The target is a PemK-like, MazF-like toxin of a type II toxin-antitoxin system.

Target sequence: MAQRIVRRGSIVLVRYPFTDLSNTKVRPAVVLTPDHLIRRLDDVLCLFVSSSIPAELLPTDFILEPGNSSFPGAGLKYRSVFRTHKLALLDKSLVLRVLGELDRDLMNEIEERLQIVLGL

Starting minibinder: QDIFDRKEFSFLAVELFPTDVTLKGIGIWEFLFVFKHKKTGELASETFEEKVSNKAQLIYLITYYRSRLLQ

The two are predicted to dock like this:
């Protein structure tokens, strides 16, 4: 099976280390690094995705509903929250595989919220 | 503050957490750096808190601490 290319907007599965050293978790994340930099750098900037919806949402949170017409392309199973303050720079070796991809409309939602979080 | 020998350790990840932040991302951010021992695979971590006023400071602090911690 051909391996998909990682690009900005890819939903990827990542192995995230815990500080207790005994565990890692496998978590979905969206790649934010621009395509031309992905090819040059050893790391990727990512935003974690979770199916655990917080009790209190922030203005910078984005919820992707299963009913959204763009949901099937993302490769996620459940309603998912993108908490745009949950950023991480990850070594590429932590990226296990591509699950799917956000389309332009979904990326616009993320990008608008990132601008707020980063004070842009 | 610990310094990690770059002959023995490599950068693995940094996670960013806003701990006391306005809606525009200005405020206190916590940085969790994780390094991996090249031979054993053992993980090591360090955390820092910094006040951030803009995007350029956030990128600067990640770069600064990565370089300082990994010598």
């Amino acid at each position: 099976m051909a391996q998909r290319i990682v690009r900005r907007g890819s939903i990827v599965l990542v192995r995230y280390p815990f500080t207790d050293l005994s565990n890692t978790k496998v978590r979905p994340a969206v790649v934010l690094t621009p395509d031309h930099l992905i090819r040059r750098l050893d790391d990727v900037l990512c935003l974690f995705v979770s199916s655990s919806i917080p009790a209190e949402l922030l203005p910078t949170d984005f919820i992707l509903e299963p009913g959204n017409s763009s949901f099937p392309g993302a490769g996620l199973k459940y309603r998912s929250v993108f908490r745009t303050h949950k950023l991480a720079l990850l070594d590429k070796s932590l990226v296990l595989r591509v699950l799917g991809e956000l389309d332009r409309d979904l990326m616009n939602e993320i990008e608008e919220r990132l601008q707020i979080v980063l004070g842009l | 503050q610990d310094i990690f020998d770059r002959k023995e350790f490599s950068f693995l990840a940094v996670e960013l957490f806003p701990t006391d932040v306005t809606l525009k991302g200005i405020g206190i951010w916590e940085f969790l750096f994780v390094f991996k021992h090249k031979k054993t695979g053992e993980l090591a971590s360090e955390t820092f808190e910094e006040k951030v006023s803009n995007k350029a400071q956030l990128i600067y602090l990640i770069t600064y601490y990565r370089s300082r911690l990994l010598q």

All structures and binding changes described here are computational predictions rather than experimental observations.

## Round 1: Lys24→Ser

Binder loop residue Lys24 has no assignable contacts, because the starting design has no reliable placement on the target. With serine, predicted affinity is essentially unchanged. The placement stays uncertain, and the starting sequence remains the working design.

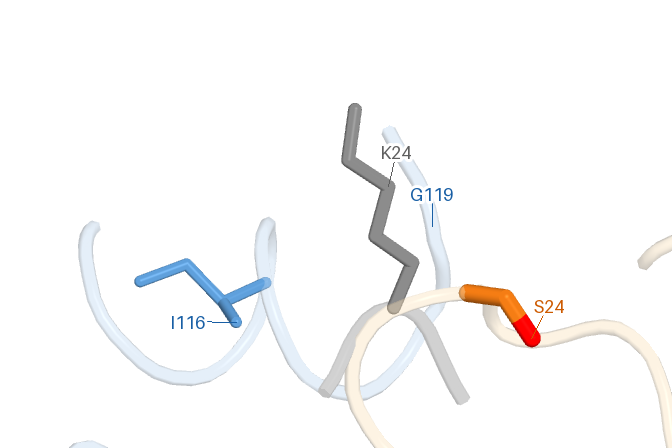
Lys24→Ser near target Ile116 and Gly119, with the old side chain gray, the new one orange and target residues blue. Each close-up shows one of several predicted models, with close polar atoms joined by dashes; the description keeps to bonds found in a majority of the models.

## Round 2: Leu12→Trp

Leu12, in the binder's first strand, likewise has no defined partner. Tryptophan is predicted to diminish binding. Its bulk may be hard to accommodate, but no dependable contacts support that reading.

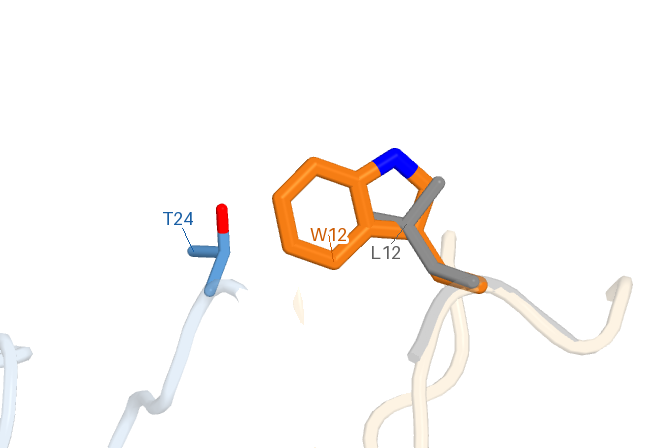
Leu12→Trp near target Thr24, with the old binder superimposed on the new pose.

## Round 3: Arg66→Tyr

Arg66 lies in the binder's helix, its contacts unresolved. Predicted affinity falls with tyrosine. The complex is still ill-defined, so the lost positive charge is only a possible cause.

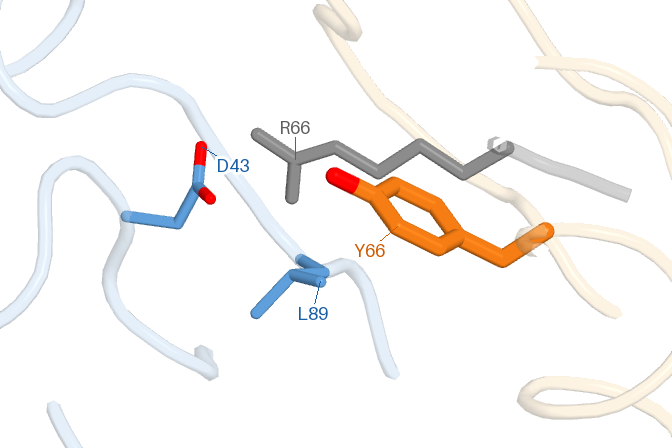
Arg66→Tyr beside target Asp43 and Leu89.

## Round 4: Leu12→Ile + Glu15→Asp + Leu16→Phe + Leu58→Phe

These mutations alter the binder's first strand and its helix residue Leu58, all without established partners. Together they are predicted to diminish binding. No clear interface emerges to show which is responsible.

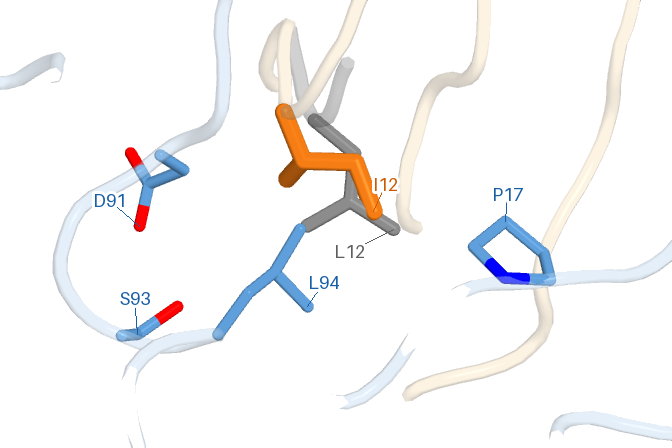
Leu12→Ile among target Pro17, Asp91, Ser93 and Leu94.

## Round 5: Leu32→Val

Leu32 sits in the binder's second strand, with no known contacts. Valine leaves predicted affinity about level. A smaller hydrophobic side chain does not settle the binder's placement.

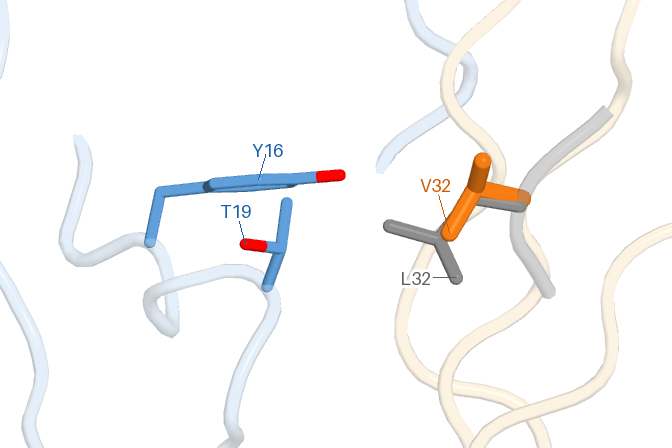
Leu32→Val near target Tyr16 and Thr19.

## Round 6: Leu23→His

Binder loop residue Leu23 has no defined partner. Histidine makes little difference to predicted binding, and the docking remains uncertain with this more polar residue.

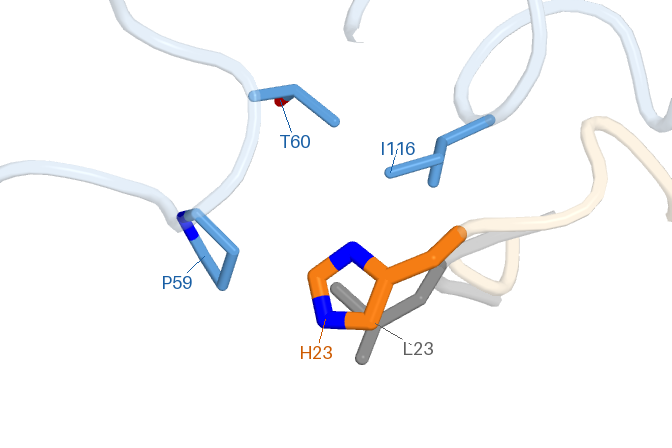
Leu23→His near target Pro59, Thr60 and Ile116.

## Round 7: Leu23→Ile

The same leucine, its contacts still unknown, becomes its beta-branched isomer. Predicted affinity holds steady. The complex stays unresolved, suggesting that this side chain is not what limits the design.

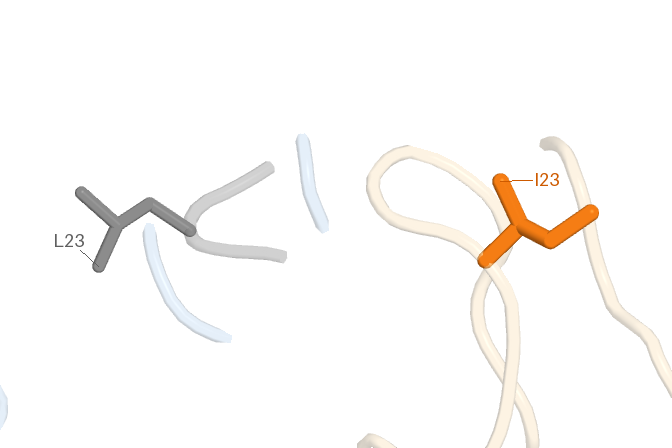
Leu23→Ile, with the old binder superimposed on the new pose and no target residue close enough to draw.

## Round 8: Phe11→Asn

Phe11 belongs to the binder's first strand and has no assignable contacts. Predicted affinity falls with asparagine. Its lower tendency to form strands could matter, though there is no reliable interface to check this against.

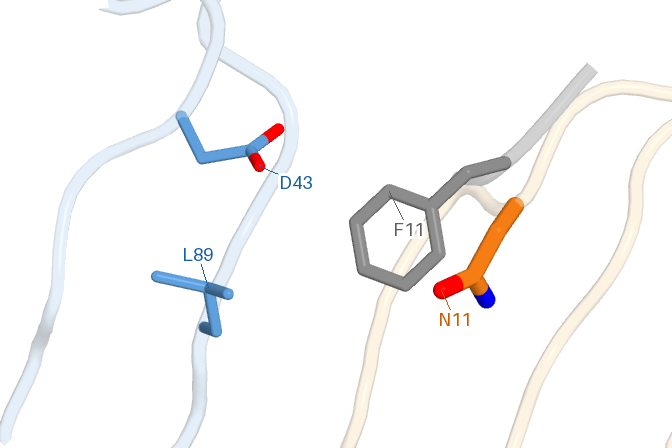
Phe11→Asn beside target Asp43 and Leu89.

## Round 9: Leu32→Arg

Binder Leu32, still without a defined partner, becomes arginine. Predicted affinity rises sharply, and this variant becomes the working design.

The binder now takes a well-defined position, with Arg32 resting against target Phe18 and hydrogen bonding to its backbone. A polar side chain probably suits the exposed backbone of this target loop better than leucine or valine, whose side chains cannot form hydrogen bonds.

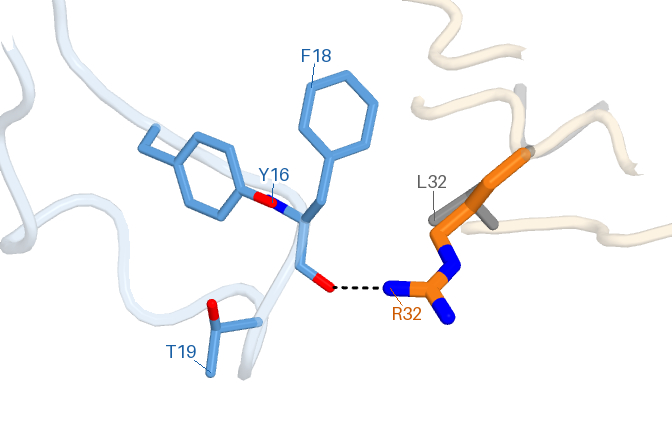
Leu32→Arg with target Tyr16, Phe18 and Thr19.

## Round 10: Val21→Asn

Binder loop residue Val21 nestles against target Leu58 and His85. Asparagine is predicted to diminish binding greatly. It keeps no consistent contact with the target, which suggests that this spot prefers a compact nonpolar group.

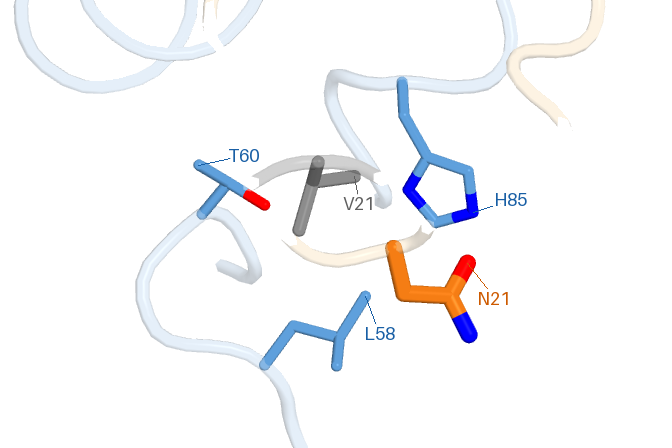
Val21→Asn near target Leu58, Thr60 and His85.

## Round 11: Leu16→Ala + Pro18→Leu + Lys24→Asn + Gln57→Tyr

Binder Leu16 touches target Leu87 and pairs with its backbone, while binder Pro18 lies against target His85. Binder Lys24 makes a backbone hydrogen bond with target Gly119, and the binder's Gln57 has no lasting contact. Predicted affinity hardly moves, so the set is not kept.

Leu18 gains a backbone hydrogen bond with target His85. Ala16 keeps its backbone pairing but loses the packing, Asn24 disengages, and Tyr57 finds no partner. Binder Phe17 and Val21 also lose packing, so gains and losses may cancel.

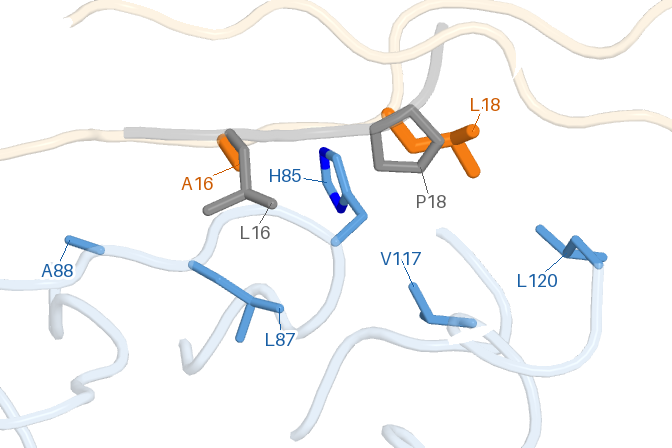
Leu16→Ala + Pro18→Leu with target His85, Leu87, Ala88, Val117 and Leu120.

## Round 12: Ala13→Gly + Ser45→Gln + Lys55→Glu + Leu58→Phe

Binder Ala13 contacts target Phe18 and Leu90, and binder Ser45 meets target Leu21. In the binder's helix, Lys55 bonds to the backbone of target Gly119 and touches Leu120, while binder Leu58 grazes target Leu118. Predicted affinity falls.

Gln45 adds a hydrogen bond to the backbone of target Thr19, and Phe58 sits more firmly against target Leu118. However, Gly13 only skims the target, Glu55 loses its hydrogen bond, and binder Val21 and Trp29 shed packing. Glycine may also loosen the first strand, although its effect is not isolated.

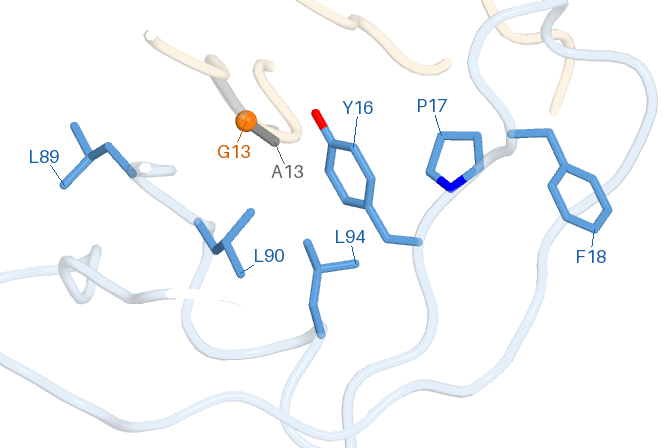
Ala13→Gly among target Tyr16, Phe18, Leu89 and Leu90.

## Round 13: Val14→Ile + Leu43→Ile + Ser45→Asp + Lys55→Phe

Binder Val14 pairs with and leans on target Leu89. In the binder's third strand, Leu43 touches target Leu21 and Asn23, and Ser45 shares the Leu21 contact. Binder Lys55 engages target Gly119 and Leu120. The combination is predicted to diminish binding severely.

Ile14 preserves its contacts, but Ile43 shifts to target Pro17, and Phe55 trades a hydrogen bond for packing on target Leu118. Asp45 puts a charge against nonpolar target Leu21, a plausible penalty. Lost packing at binder Phe17 and Trp29 may contribute too.

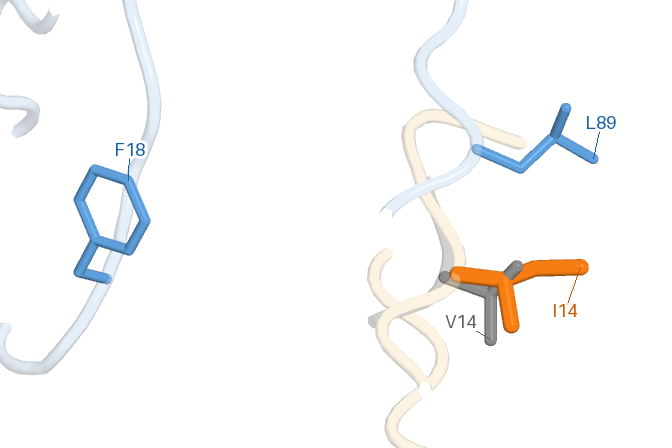
Val14→Ile beside target Phe18 and Leu89.

## Round 14: Pro18→Arg

Pro18, in the binder's first strand, rests on target His85. Arginine is predicted to boost binding and joins the working design.

Unlike proline, arginine has a backbone NH, and Arg18 now pairs with the backbone of target His85. Its side chain hydrogen bonds to the backbones of target Ile116 and Val117, at a helix end where exposed carbonyls suit a positive charge. Binder Trp29 gains contact with target Leu87, although binder Lys24 and Gly25 lose backbone bonds and Ser45 loses packing. Leucine also made the His85 bond in round 11, so arginine's side chain may supply the advantage, but that round's other mutations blur the comparison.

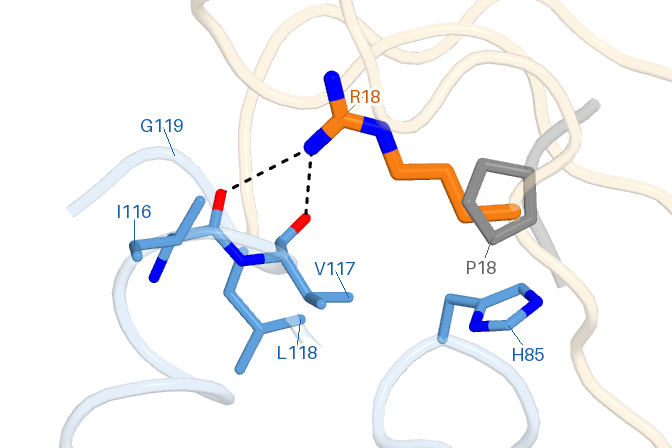
Pro18→Arg with target His85 and Ile116 through Gly119.

## Round 15: Phe9→Tyr + Phe17→Thr + Asn54→Ser + Lys55→Ala

Binder Phe17 lies against target His85 and Lys86, while the binder's Phe9, Asn54 and now Lys55 have no persistent contacts. Predicted affinity rises, and all four mutations are carried forward.

Thr17 retains only the Lys86 contact, Ala55 brushes target Leu118 and Leu120, and Tyr9 and Ser54 remain unengaged. These contacts do not explain the gain. Threonine's preference for strands and alanine's for helices might help the binder's own fold.

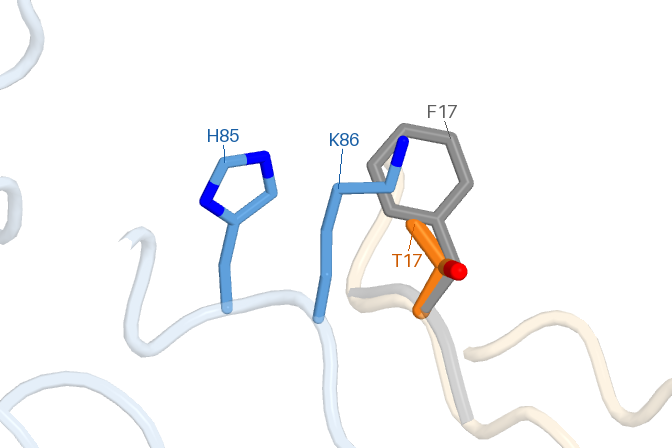
Phe17→Thr beside target His85 and Lys86.

## Round 16: Phe11→Ile + Leu12→Phe + Thr17→Val + Arg32→Pro

Binder Phe11 lightly contacts target Asp43, Leu89 and Asp91, and binder Leu12 pairs with target Asp91 and touches Leu94. Binder Thr17 meets target Lys86, while binder Arg32 now bonds to the backbone of target Thr19. Predicted affinity falls steeply.

Phe12 adds contact with target Pro17, Val17 keeps its partner, and Ile11 grazes only target Asp91. Pro32 loses the hydrogen bond, and binder Ala13, Glu15 and Arg18 lose contacts despite new packing elsewhere. Proline distorting the second strand is a likely, though unisolated, cause.

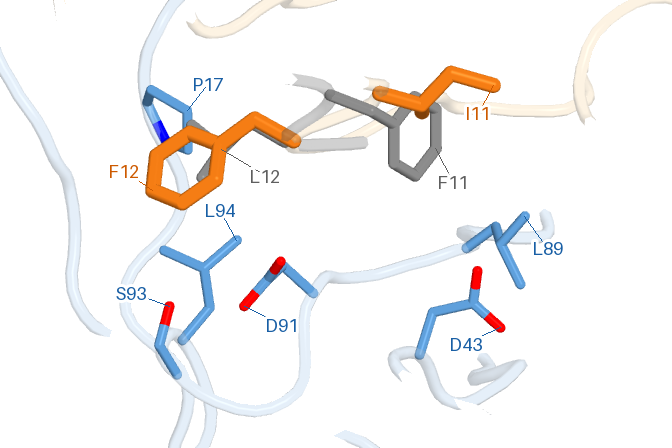
Leu12→Phe + Phe11→Ile with target Pro17, Asp43, Leu89, Asp91 and Leu94.

## Round 17: Phe11→Val + Leu16→Pro + Leu43→Phe + Ile62→Arg

Binder Leu16 pairs with and presses on target Leu87, and binder Leu43 covers target Pro17 and Leu21. The binder's Phe11 and Ile62 both brush target Leu89. These mutations are predicted to diminish binding drastically.

The binder can no longer be placed reliably. Proline removes a backbone NH from the pairing strand and probably disrupts it, though the charge of Arg62 near a hydrophobic patch could also hurt.

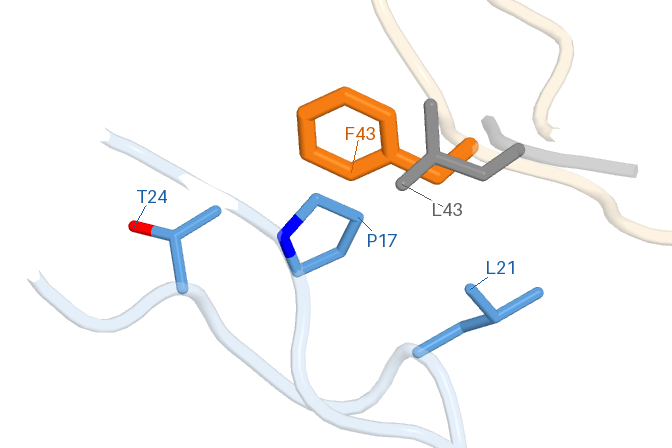
Leu43→Phe near target Pro17, Leu21 and Thr24.

## Round 18: Arg32→Thr

Binder Arg32 lies along target Thr19 and hydrogen bonds to its backbone. Predicted affinity is about the same with threonine, and the working design keeps arginine.

Thr32 contacts target Phe18 without that bond. Binder Leu23 picks up target Pro59 and Ile116, and binder Val34 reaches target Leu21, which may compensate. Arginine's charge and hydrogen bond thus appear dispensable in this background.

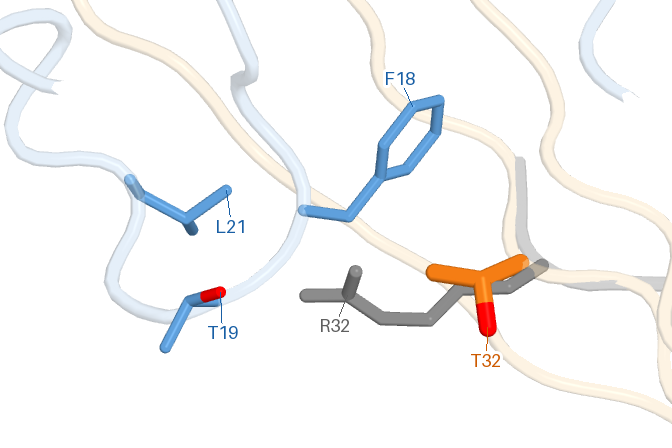
Arg32→Thr with target Phe18, Thr19 and Leu21.

## Round 19: Glu15→Leu + Thr17→Asp + Leu23→Val + Trp29→Met

Binder Glu15 hydrogen bonds to target Tyr16, and binder Thr17 and Leu23 touch target Lys86 and Thr60, respectively. Binder Trp29 spans target Leu87, Val117 and Leu118. Predicted affinity falls.

Asp17 forms a salt bridge with target Lys86, but Leu15 only rests against Tyr16, and Val23 and Met29 lose hold of the target. The new charge pair apparently cannot repay the lost hydrogen bond and hydrophobic coverage.

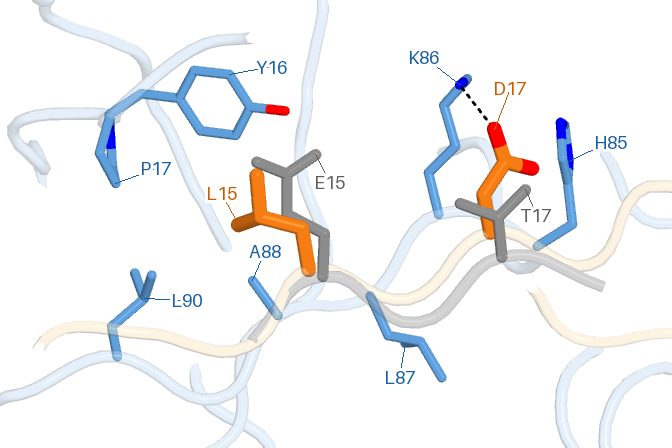
Glu15→Leu + Thr17→Asp with target Tyr16, His85, Lys86 and Leu87.

## The resulting design and the target's preferences

The best design by predicted affinity is that of round 15, far above the start. It carries Phe9→Tyr + Phe17→Thr + Pro18→Arg + Leu32→Arg + Asn54→Ser + Lys55→Ala.

Final sequence: QDIFDRKEYSFLAVELTRTDVTLKGIGIWEFRFVFKHKKTGELASETFEEKVSSAAQLIYLITYYRSRLLQ

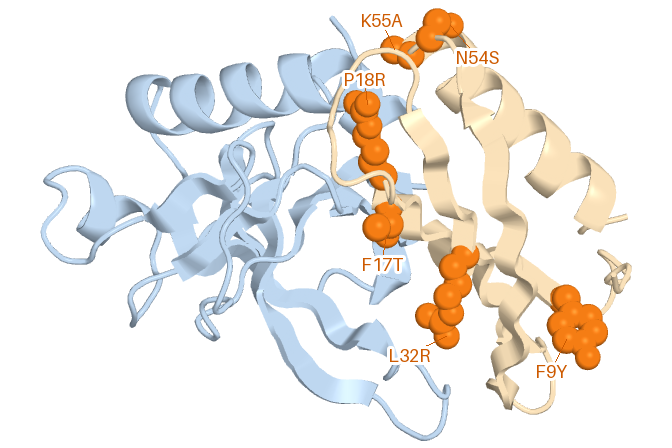
The final complex, with the target pale blue, the binder pale orange and side chains that differ from the start as orange spheres.

The predictions favor a binder that extends the target's sheet, with binder Leu12, Val14, Leu16 and Arg18 pairing backbone to backbone with target Asp91, Leu89, Leu87 and His85, respectively. Aliphatic side chains suit the first three positions, and arginine at the fourth reaches the target's helix end at Val117. Between them, binder Ala13 fits against target Tyr16 and Leu90, binder Glu15 hydrogen bonds to that tyrosine, and binder Thr17 meets target Lys86.

Beside this strand, binder position 32 appears to favor a polar residue facing target Phe18 and Thr19. Arginine gives the clearest single predicted gain, and threonine serves about equally in the final background. Hydrophobic binder residues flank the pairing: Trp29 on target Leu87, Val117 and Leu118, and Leu43 on target Pro17 and Leu21. Binder Arg66 forms a salt bridge with target Asp43, which may explain why tyrosine fares worse there.

The predictions argue directly against asparagine at binder position 21 and, in the starting background, against asparagine at 11 and tryptophan at 12. On the less certain evidence of combined mutations, they also disfavor proline or glycine within the contacting strands, a charge against target Leu21, and giving up binder Trp29.